How does an antibody loop hold a surface that mixes positive charges with greasy patches? Charged side chains need partners to repay the water they lose, while hydrophobic ones need a close fit. That is the problem at this largely helical site on an HNH endonuclease from Hyphomicrobiales, and the binder is a nanobody.

Target sequence, possibly a single domain: MAVSVQKLTKTGNYRGSPRDRGYDSKWDRLSIAFRKRHTCCLWCEQIGRDTLTDLVDHVIPVVDRPDLKYTWSNLMALCKHHHAQKGVMEVYAREQGLLNMLPEWSRHPEKRPLQFRPVV

Starting nanobody: QVQLQESGGGLVQAGGSLKLSCTASGLNSKILGMGWFRQIARKKREFVASIILDADISNYLDSVKGRFIISRDDAKNTLYLQMNSLKPEDTAVYYCAAWVDKGDGGDYDDPDYWGQGTQVTVSS

In silico complex, binder last:
């Protein structure tokens, strides 16, 4: 099964989001469109549960890849619980120099490091 | 069934402009986006520009940013590519393309629908 974030080779390095400087209508339009099509938490769906989306998150954080901020394949729908868990996985990925694995890990729970796989 | 037909290709001098059109039929709510690819001789097709229809968000190949503008006319189901400041290296067959929304985890690298292509030739 192919991983959909194919532009991971672009470089970007900055702190914060353009949102910190005011209204970001581009992000608002994109996130609204994404939620309309992705009404359930992805990670809940992976374990057979239908939990409503609480937020749209970036597969690879904007701080690490600002060039992917508006890229559809770098978005995912999450509930608050899984958003917090993904945050921990992001820190691990950054510490290990494995941010480019976040797309695969986000979409294929069996390929995550063991500590981030769903409990059986 | 989604069908895409390009028009507007042709021969143009370097520095000139062309506007490509792509008329779409059979679009439905599963279509996420549309865009343009090009095939330079003896190379793989490369992404040029796209638009996410629901959000009106455009993305461009770095080498065409500021020169090419993607746009659409929803009433006519037509996608456009305005190509300005054309260079000989822009010579290619240009293809209109469309992506279906494949859900979370979908592969958006390869479009699901393609037009037949239109030749753009930029002479020195």
């Amino acid at each position: 099964m192919a991983v959909s974030v194919q532009k991971l080779t672009k470089t970007g390095n900055y702190r914060g989001s353009p949102r910190d400087r005011g209204y970001d209508s581009k992000w608002d339009r994109l996130s609204i469109a994404f939620r309309k099509r992705h009404t359930c938490c992805l990670w809940c769906e992976q374990i057979g549960r239908d939990t409503l989306t609480d937020l749209v998150d970036h597969v690879i954080p904007v701080v690490d890849r600002p060039d992917l901020k508006y890229t559809w394949s770098n978005l995912m729908a999450l509930c608050k619980h899984h958003h917090a868990q993904k945050g921990v996985m992001e820190v691990y990925a950054r510490e290990q120099g494995l941010l480019n694995m976040l797309p695969e890990w986000s979409r294929h729970p069996e390929k995550r490091p063991l500590q981030f796989r769903p409990v059986v | 069934q989604v069908q895409l037909q390009e028009s507007g290709g042709g021969l143009v001098q370097a520095g000139g402009s062309l506007k490509l059109s792509c008329t779409a039929s059979g679009l439905n709510s599963k279509i996420l986006g549309m865009g343009w690819f090009r095939q330079i001789a003896r190379k793989k097709r490369e992404f040029v520009a796209s638009i996410i229809l629901d959000a009106d968000i455009s993305n461009y190949l770095d080498s065409v940013k500021g020169r090419f503008i993607i746009s659409r006319d929803d009433a006519k189901n037509t996608l456009y590519l305005q190509m300005n400041s054309l260079k000989p290296e822009d010579t290619a067959v240009y293809y209109c393309a469309a992506w279906v929304d494949k859900g979370d985890g979908g592969d958006y690298d390869d479009p699901d629908y393609w037009g037949q292509g239109t030749q753009v030739t930029v002479s020195s």

Every structure and binding effect here is a computed estimate, presumably reasonable but never measured. Numbering runs sequentially along each chain, without an antibody scheme. Substitutions are always in the nanobody, whose binding loops are CDR1, CDR2 and CDR3, and each round builds on the current lead.

## Round 1: I52F

Is I52F bad news for binding? Prediction: yes, binding suffers.

In CDR2, I52 rests against the target's W72. Phenylalanine might seem a natural partner for tryptophan, but the variant has no reliable placement. The ring may fit less well than a branched chain.

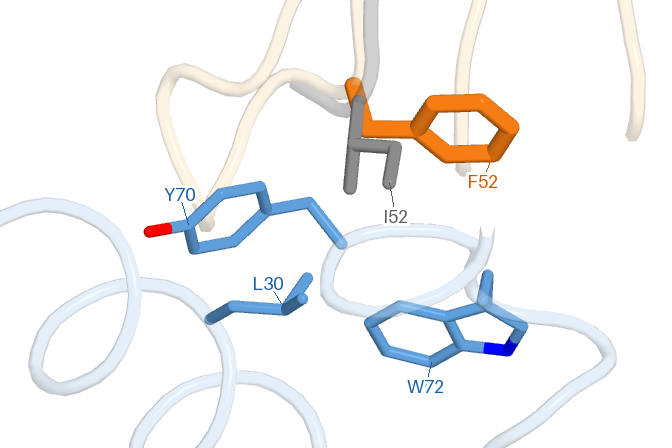
I52F, overlaid on the earlier pose near target L30, Y70 and W72, with the old side chain gray, the new one orange and target residues blue. Each close-up shows one of several predicted models, with close polar atoms joined by dashes; a bond that most other predictions lack is treated as absent in the text.

## Round 2: I52Q and Y108A

Would I52Q with Y108A compromise the binder's hold? Prediction: yes, severely.

I52 and CDR3's Y108 both lean on target W72, and Y108 also meets target S73. With one made polar and the other cut short, no dependable pose emerges. Lost hydrophobic cover is a plausible cause, though the blame cannot be divided.

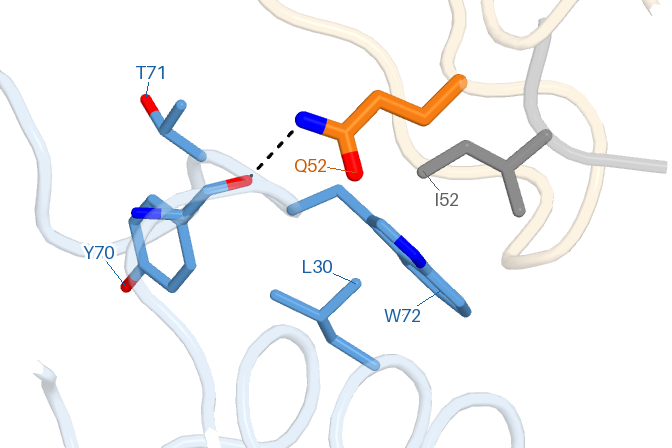
I52Q beside target L30, Y70, T71 and W72.

## Round 3: S29Y

If the S29Y variant were made, would it lose grip? Prediction: yes, its grip loosens sharply.

S29 in CDR1 hydrogen-bonds to target R37 through its backbone. Tyrosine has the same backbone atoms, yet the model cannot settle on a complex. The contacts do not explain this, though a bulky ring could disturb the loop.

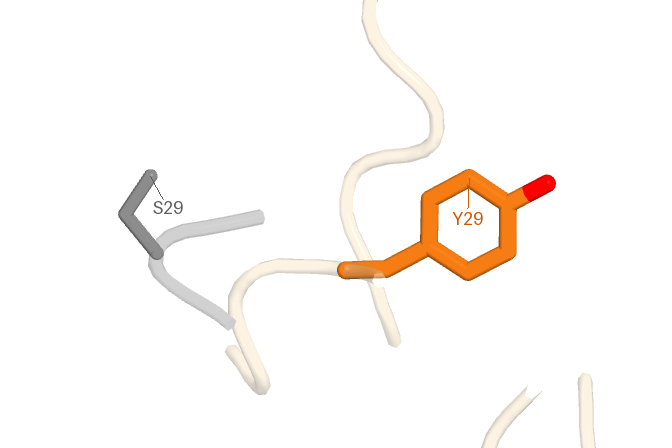
S29Y, overlaid on the earlier pose, with no target residue close enough to draw.

## Round 4: D54W

Assume D54W is introduced. Does binding drop? Prediction: yes, steeply.

D54 in CDR2 forms a salt bridge with target R37. Tryptophan removes the negative charge and adds considerable bulk, and the placement becomes uncertain. The charge pair probably helps anchor the loop.

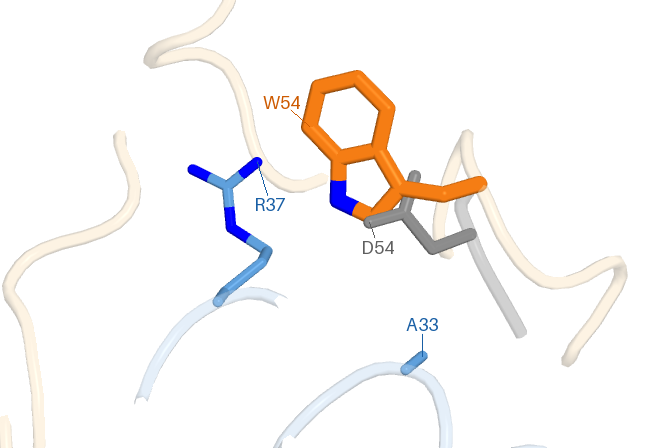
D54W beside target A33 and R37.

## Round 5: I52T and D54W

Is I52T together with D54W bad news for binding? Prediction: yes, binding suffers badly.

Threonine puts a smaller, more polar group where I52 meets target W72, while the D54 salt bridge is again removed. No convincing pose results. D54W already does comparable damage alone, so we learn only that threonine does not rescue it.

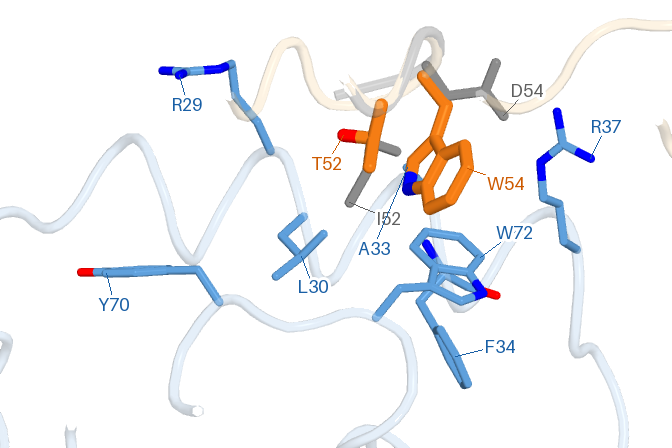
D54W and I52T, overlaid on the earlier pose near target R29, L30, A33, F34, R37, Y70 and W72.

## Round 6: K30R

Would K30R compromise the hold? Prediction: unlikely; the hold probably tightens.

Lysine and arginine at this CDR1 position are both positive, and both only graze target R37. Elsewhere, binder D104 gains contact with target M76, while binder I31 loses its backbone hydrogen bond to R37. These changes offer no clear explanation. K30R is carried forward in the current lead.

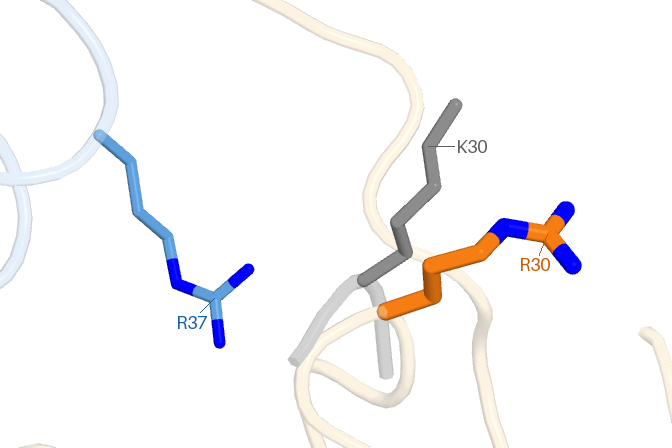
K30R near target R37.

## Round 7: I57W

If the I57W variant were made, would it lose grip? Prediction: no, its grip stays about the same.

In the current lead, CDR2's I57 lies against target K26, R29 and L30. Tryptophan instead meets target D28 and I32 in a different pose, so the tie does not show that the original spot accepts a large ring. The substitution is not kept.

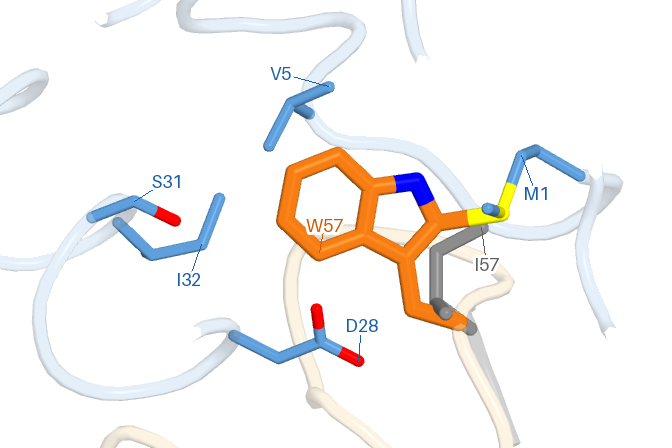
I57W near target M1, V5, D28, S31 and I32, with the old binder overlaid on the new pose.

## Round 8: L32Y and N59T

Assume L32Y and N59T are introduced. Does binding drop? Prediction: no, it stays roughly level.

L32 in CDR1 touches target R37 and W72, whereas tyrosine keeps only W72. In CDR2, threonine loses N59's faint contact with target Y70. The pose shifts: binder D101 trades its R37 salt bridge for a hydrogen bond to target H38, and binder I31 regains its bond to R37. Gains and losses may cancel, and neither substitution is kept.

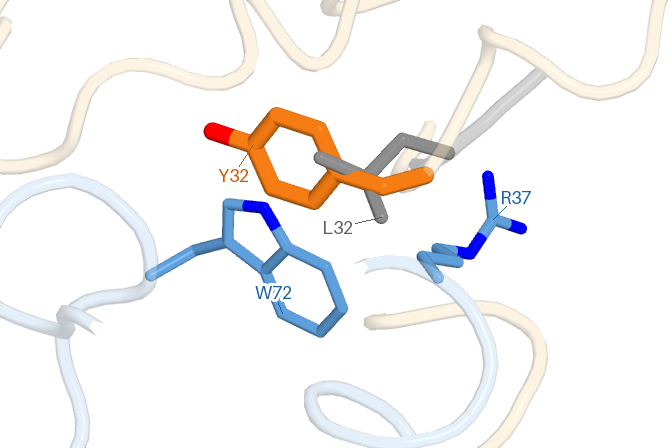
L32Y beside target R37 and W72.

## Round 9: A55F and D104I

Is A55F with D104I bad news for binding? Prediction: yes, binding suffers.

A55 in CDR2 nestles against target R29 and L30, its backbone hydrogen-bonding to R29. In a shifted pose, phenylalanine meets target I32, A33 and K36 instead. Position 104 in CDR3 leaves target F34, H38, L42, M76 and A77 for V59, P103 and R107, and binder D101 loses its R37 salt bridge. The added hydrophobic surface apparently fails to repay the disruption, but neither substitution is isolated.

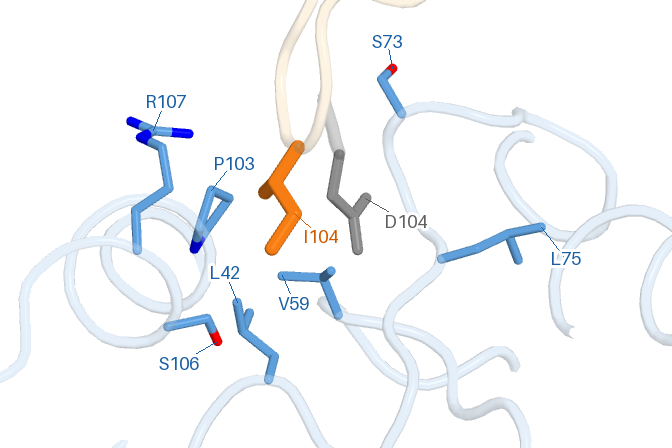
D104I near target L42, V59, S73, L75, P103, S106 and R107, with the old binder overlaid on the new pose.

## Round 10: I57Q and D101N

Would I57Q with D101N compromise the hold? Prediction: yes, very likely and by a lot.

Glutamine brings a polar amide to the spot beside target L30. Asparagine keeps the shape of CDR3's D101 but lacks the charge that pairs with target R37. The variant finds no trustworthy pose, and either change could be responsible.

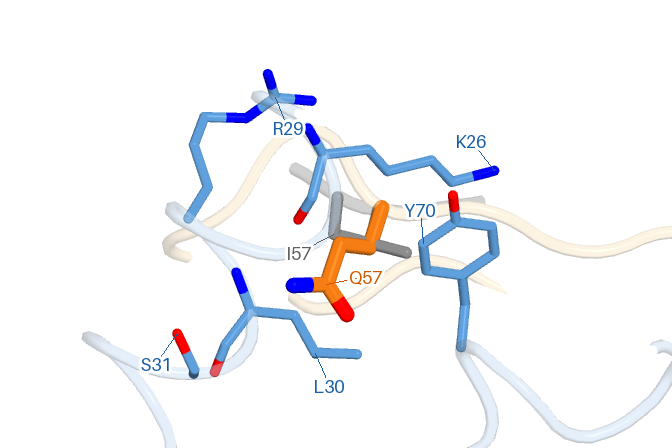
I57Q, overlaid on the earlier pose near target K26, R29, L30, S31 and Y70.

## Round 11: I52Y

If the I52Y variant were made, would it lose grip? Prediction: yes, its grip loosens.

Tyrosine keeps isoleucine's contact with target W72, reaches target L30 and hydrogen-bonds to the W72 backbone. More contacts need not mean a better design. Together with I52F, this suggests that an aromatic ring carries a cost here.

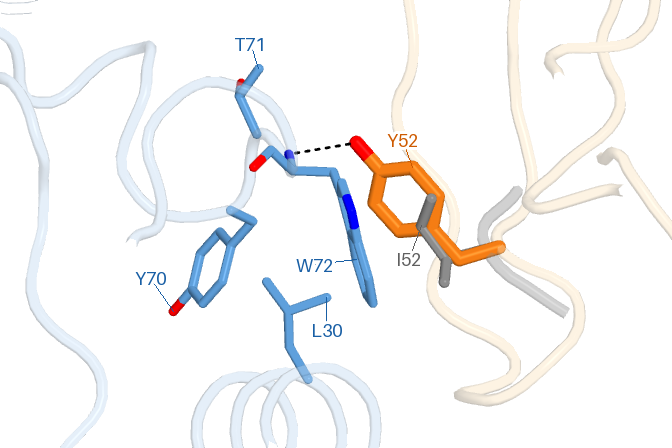
I52Y beside target L30, Y70, T71 and W72.

## Round 12: I57V and D109S

Assume I57V and D109S are introduced. Does binding drop? Prediction: no, it rises substantially.

Valine, one carbon shorter, keeps target K26 and L30 but releases R29. Binder D56 gains a backbone hydrogen bond to R29 and binder I52 reaches L30, although binder D104 loses target F34 and H38. CDR2 may be seating more snugly. Position 109 in CDR3 has no lasting target contact before or after. This round alone cannot assign credit, and both substitutions join the current lead.

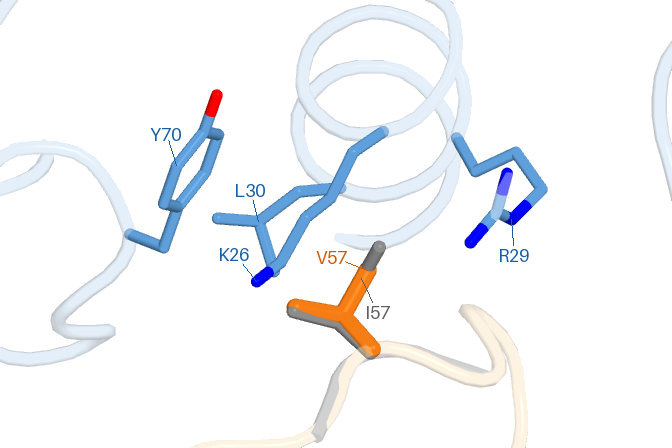
I57V near target K26, R29, L30 and Y70, with the old binder overlaid on the new pose.

## Round 13: D54E and S58T

Is D54E with S58T bad news for binding? Prediction: yes, binding suffers.

Glutamate preserves the salt bridge to target R37, adds one to target K36 and touches target A33. Threonine, also in CDR2, retains S58's backbone hydrogen bond to target K26. Yet the pose shifts. The longer acid or the added branch may displace the loop.

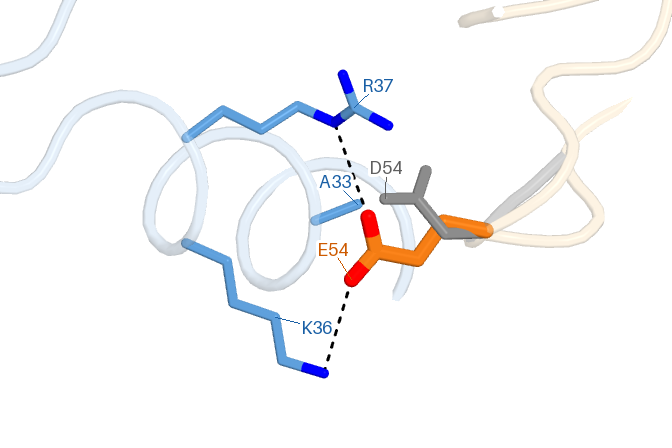
D54E beside target A33, K36 and R37.

## Round 14: D54Y

Would D54Y compromise the hold? Prediction: yes, heavily.

Tyrosine lies against target R37 but cannot form aspartate's salt bridge. Binder L32 also loses R37, and binder I52 loses target L30. New contacts with target Y70 and H38 evidently do not compensate. As with D54W, a neutral ring seems a poor replacement for a small acid.

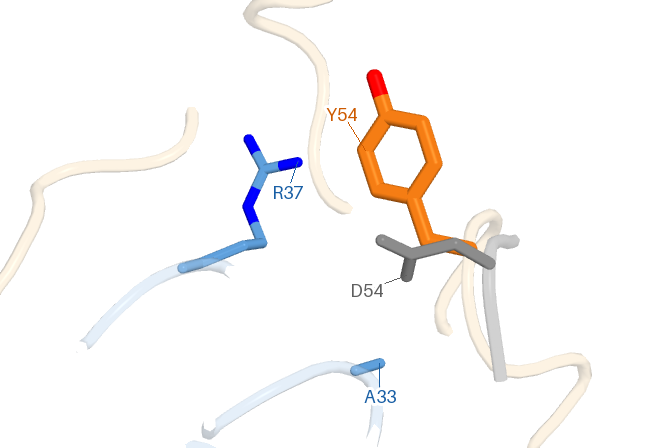
D54Y beside target A33 and R37.

## Round 15: V57I

If the V57I variant were made, would it lose grip? Prediction: yes, its grip loosens.

Isoleucine touches target R29 again, but binder D56 and S58 lose their backbone hydrogen bonds to target R29 and K26, and binder I52 loses target L30. Because S109 stays in place, this reversal shows that valine itself contributes, probably by leaving room for its neighbours.

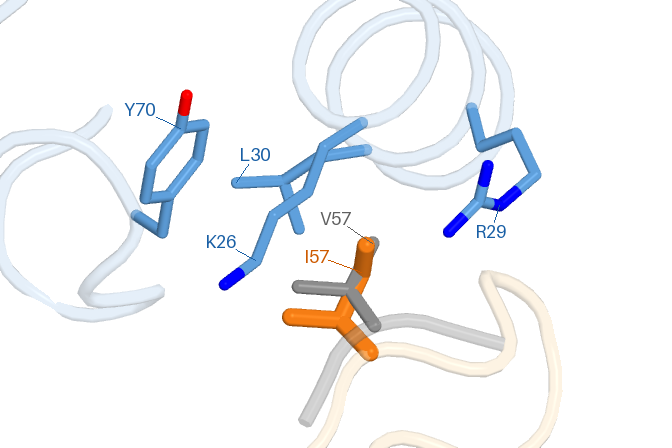
V57I beside target K26, R29, L30 and Y70.

## What this target wants

The best design overall comes from round 12 and carries K30R, I57V and D109S. It is predicted to bind far better than the start, with moderate confidence in the modelled interface.

Final nanobody: QVQLQESGGGLVQAGGSLKLSCTASGLNSRILGMGWFRQIARKKREFVASIILDADVSNYLDSVKGRFIISRDDAKNTLYLQMNSLKPEDTAVYYCAAWVDKGDGGDYSDPDYWGQGTQVTVSS

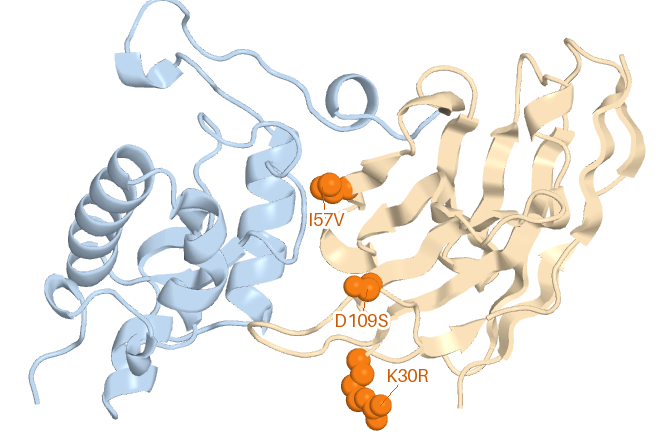
The whole final complex, with the target pale blue, the binder pale orange and side chains that differ from the start as orange spheres.

The predictions favor surrounding target R37 with acids at binder positions 54 and 101, supported by the S29 backbone. The evidence is strongest for aspartate at 54. At the target's hydrophobic patch, they favor isoleucine at 52 against L30 and W72, with binder L32 and Y108 also covering W72.

Compact CDR2 side chains, especially valine at 57, appear to let the backbone of binder A55, D56 and S58 hydrogen-bond to target R29 and K26. Binder D104 meets target L42 and pairs with R107. Arginine at binder position 30 is favored for unclear reasons, and the contribution of S109 remains unresolved.

The predictions argue against aromatic rings at binder positions 29, 52 and 54, and against choosing a larger side chain simply because it touches more of the target.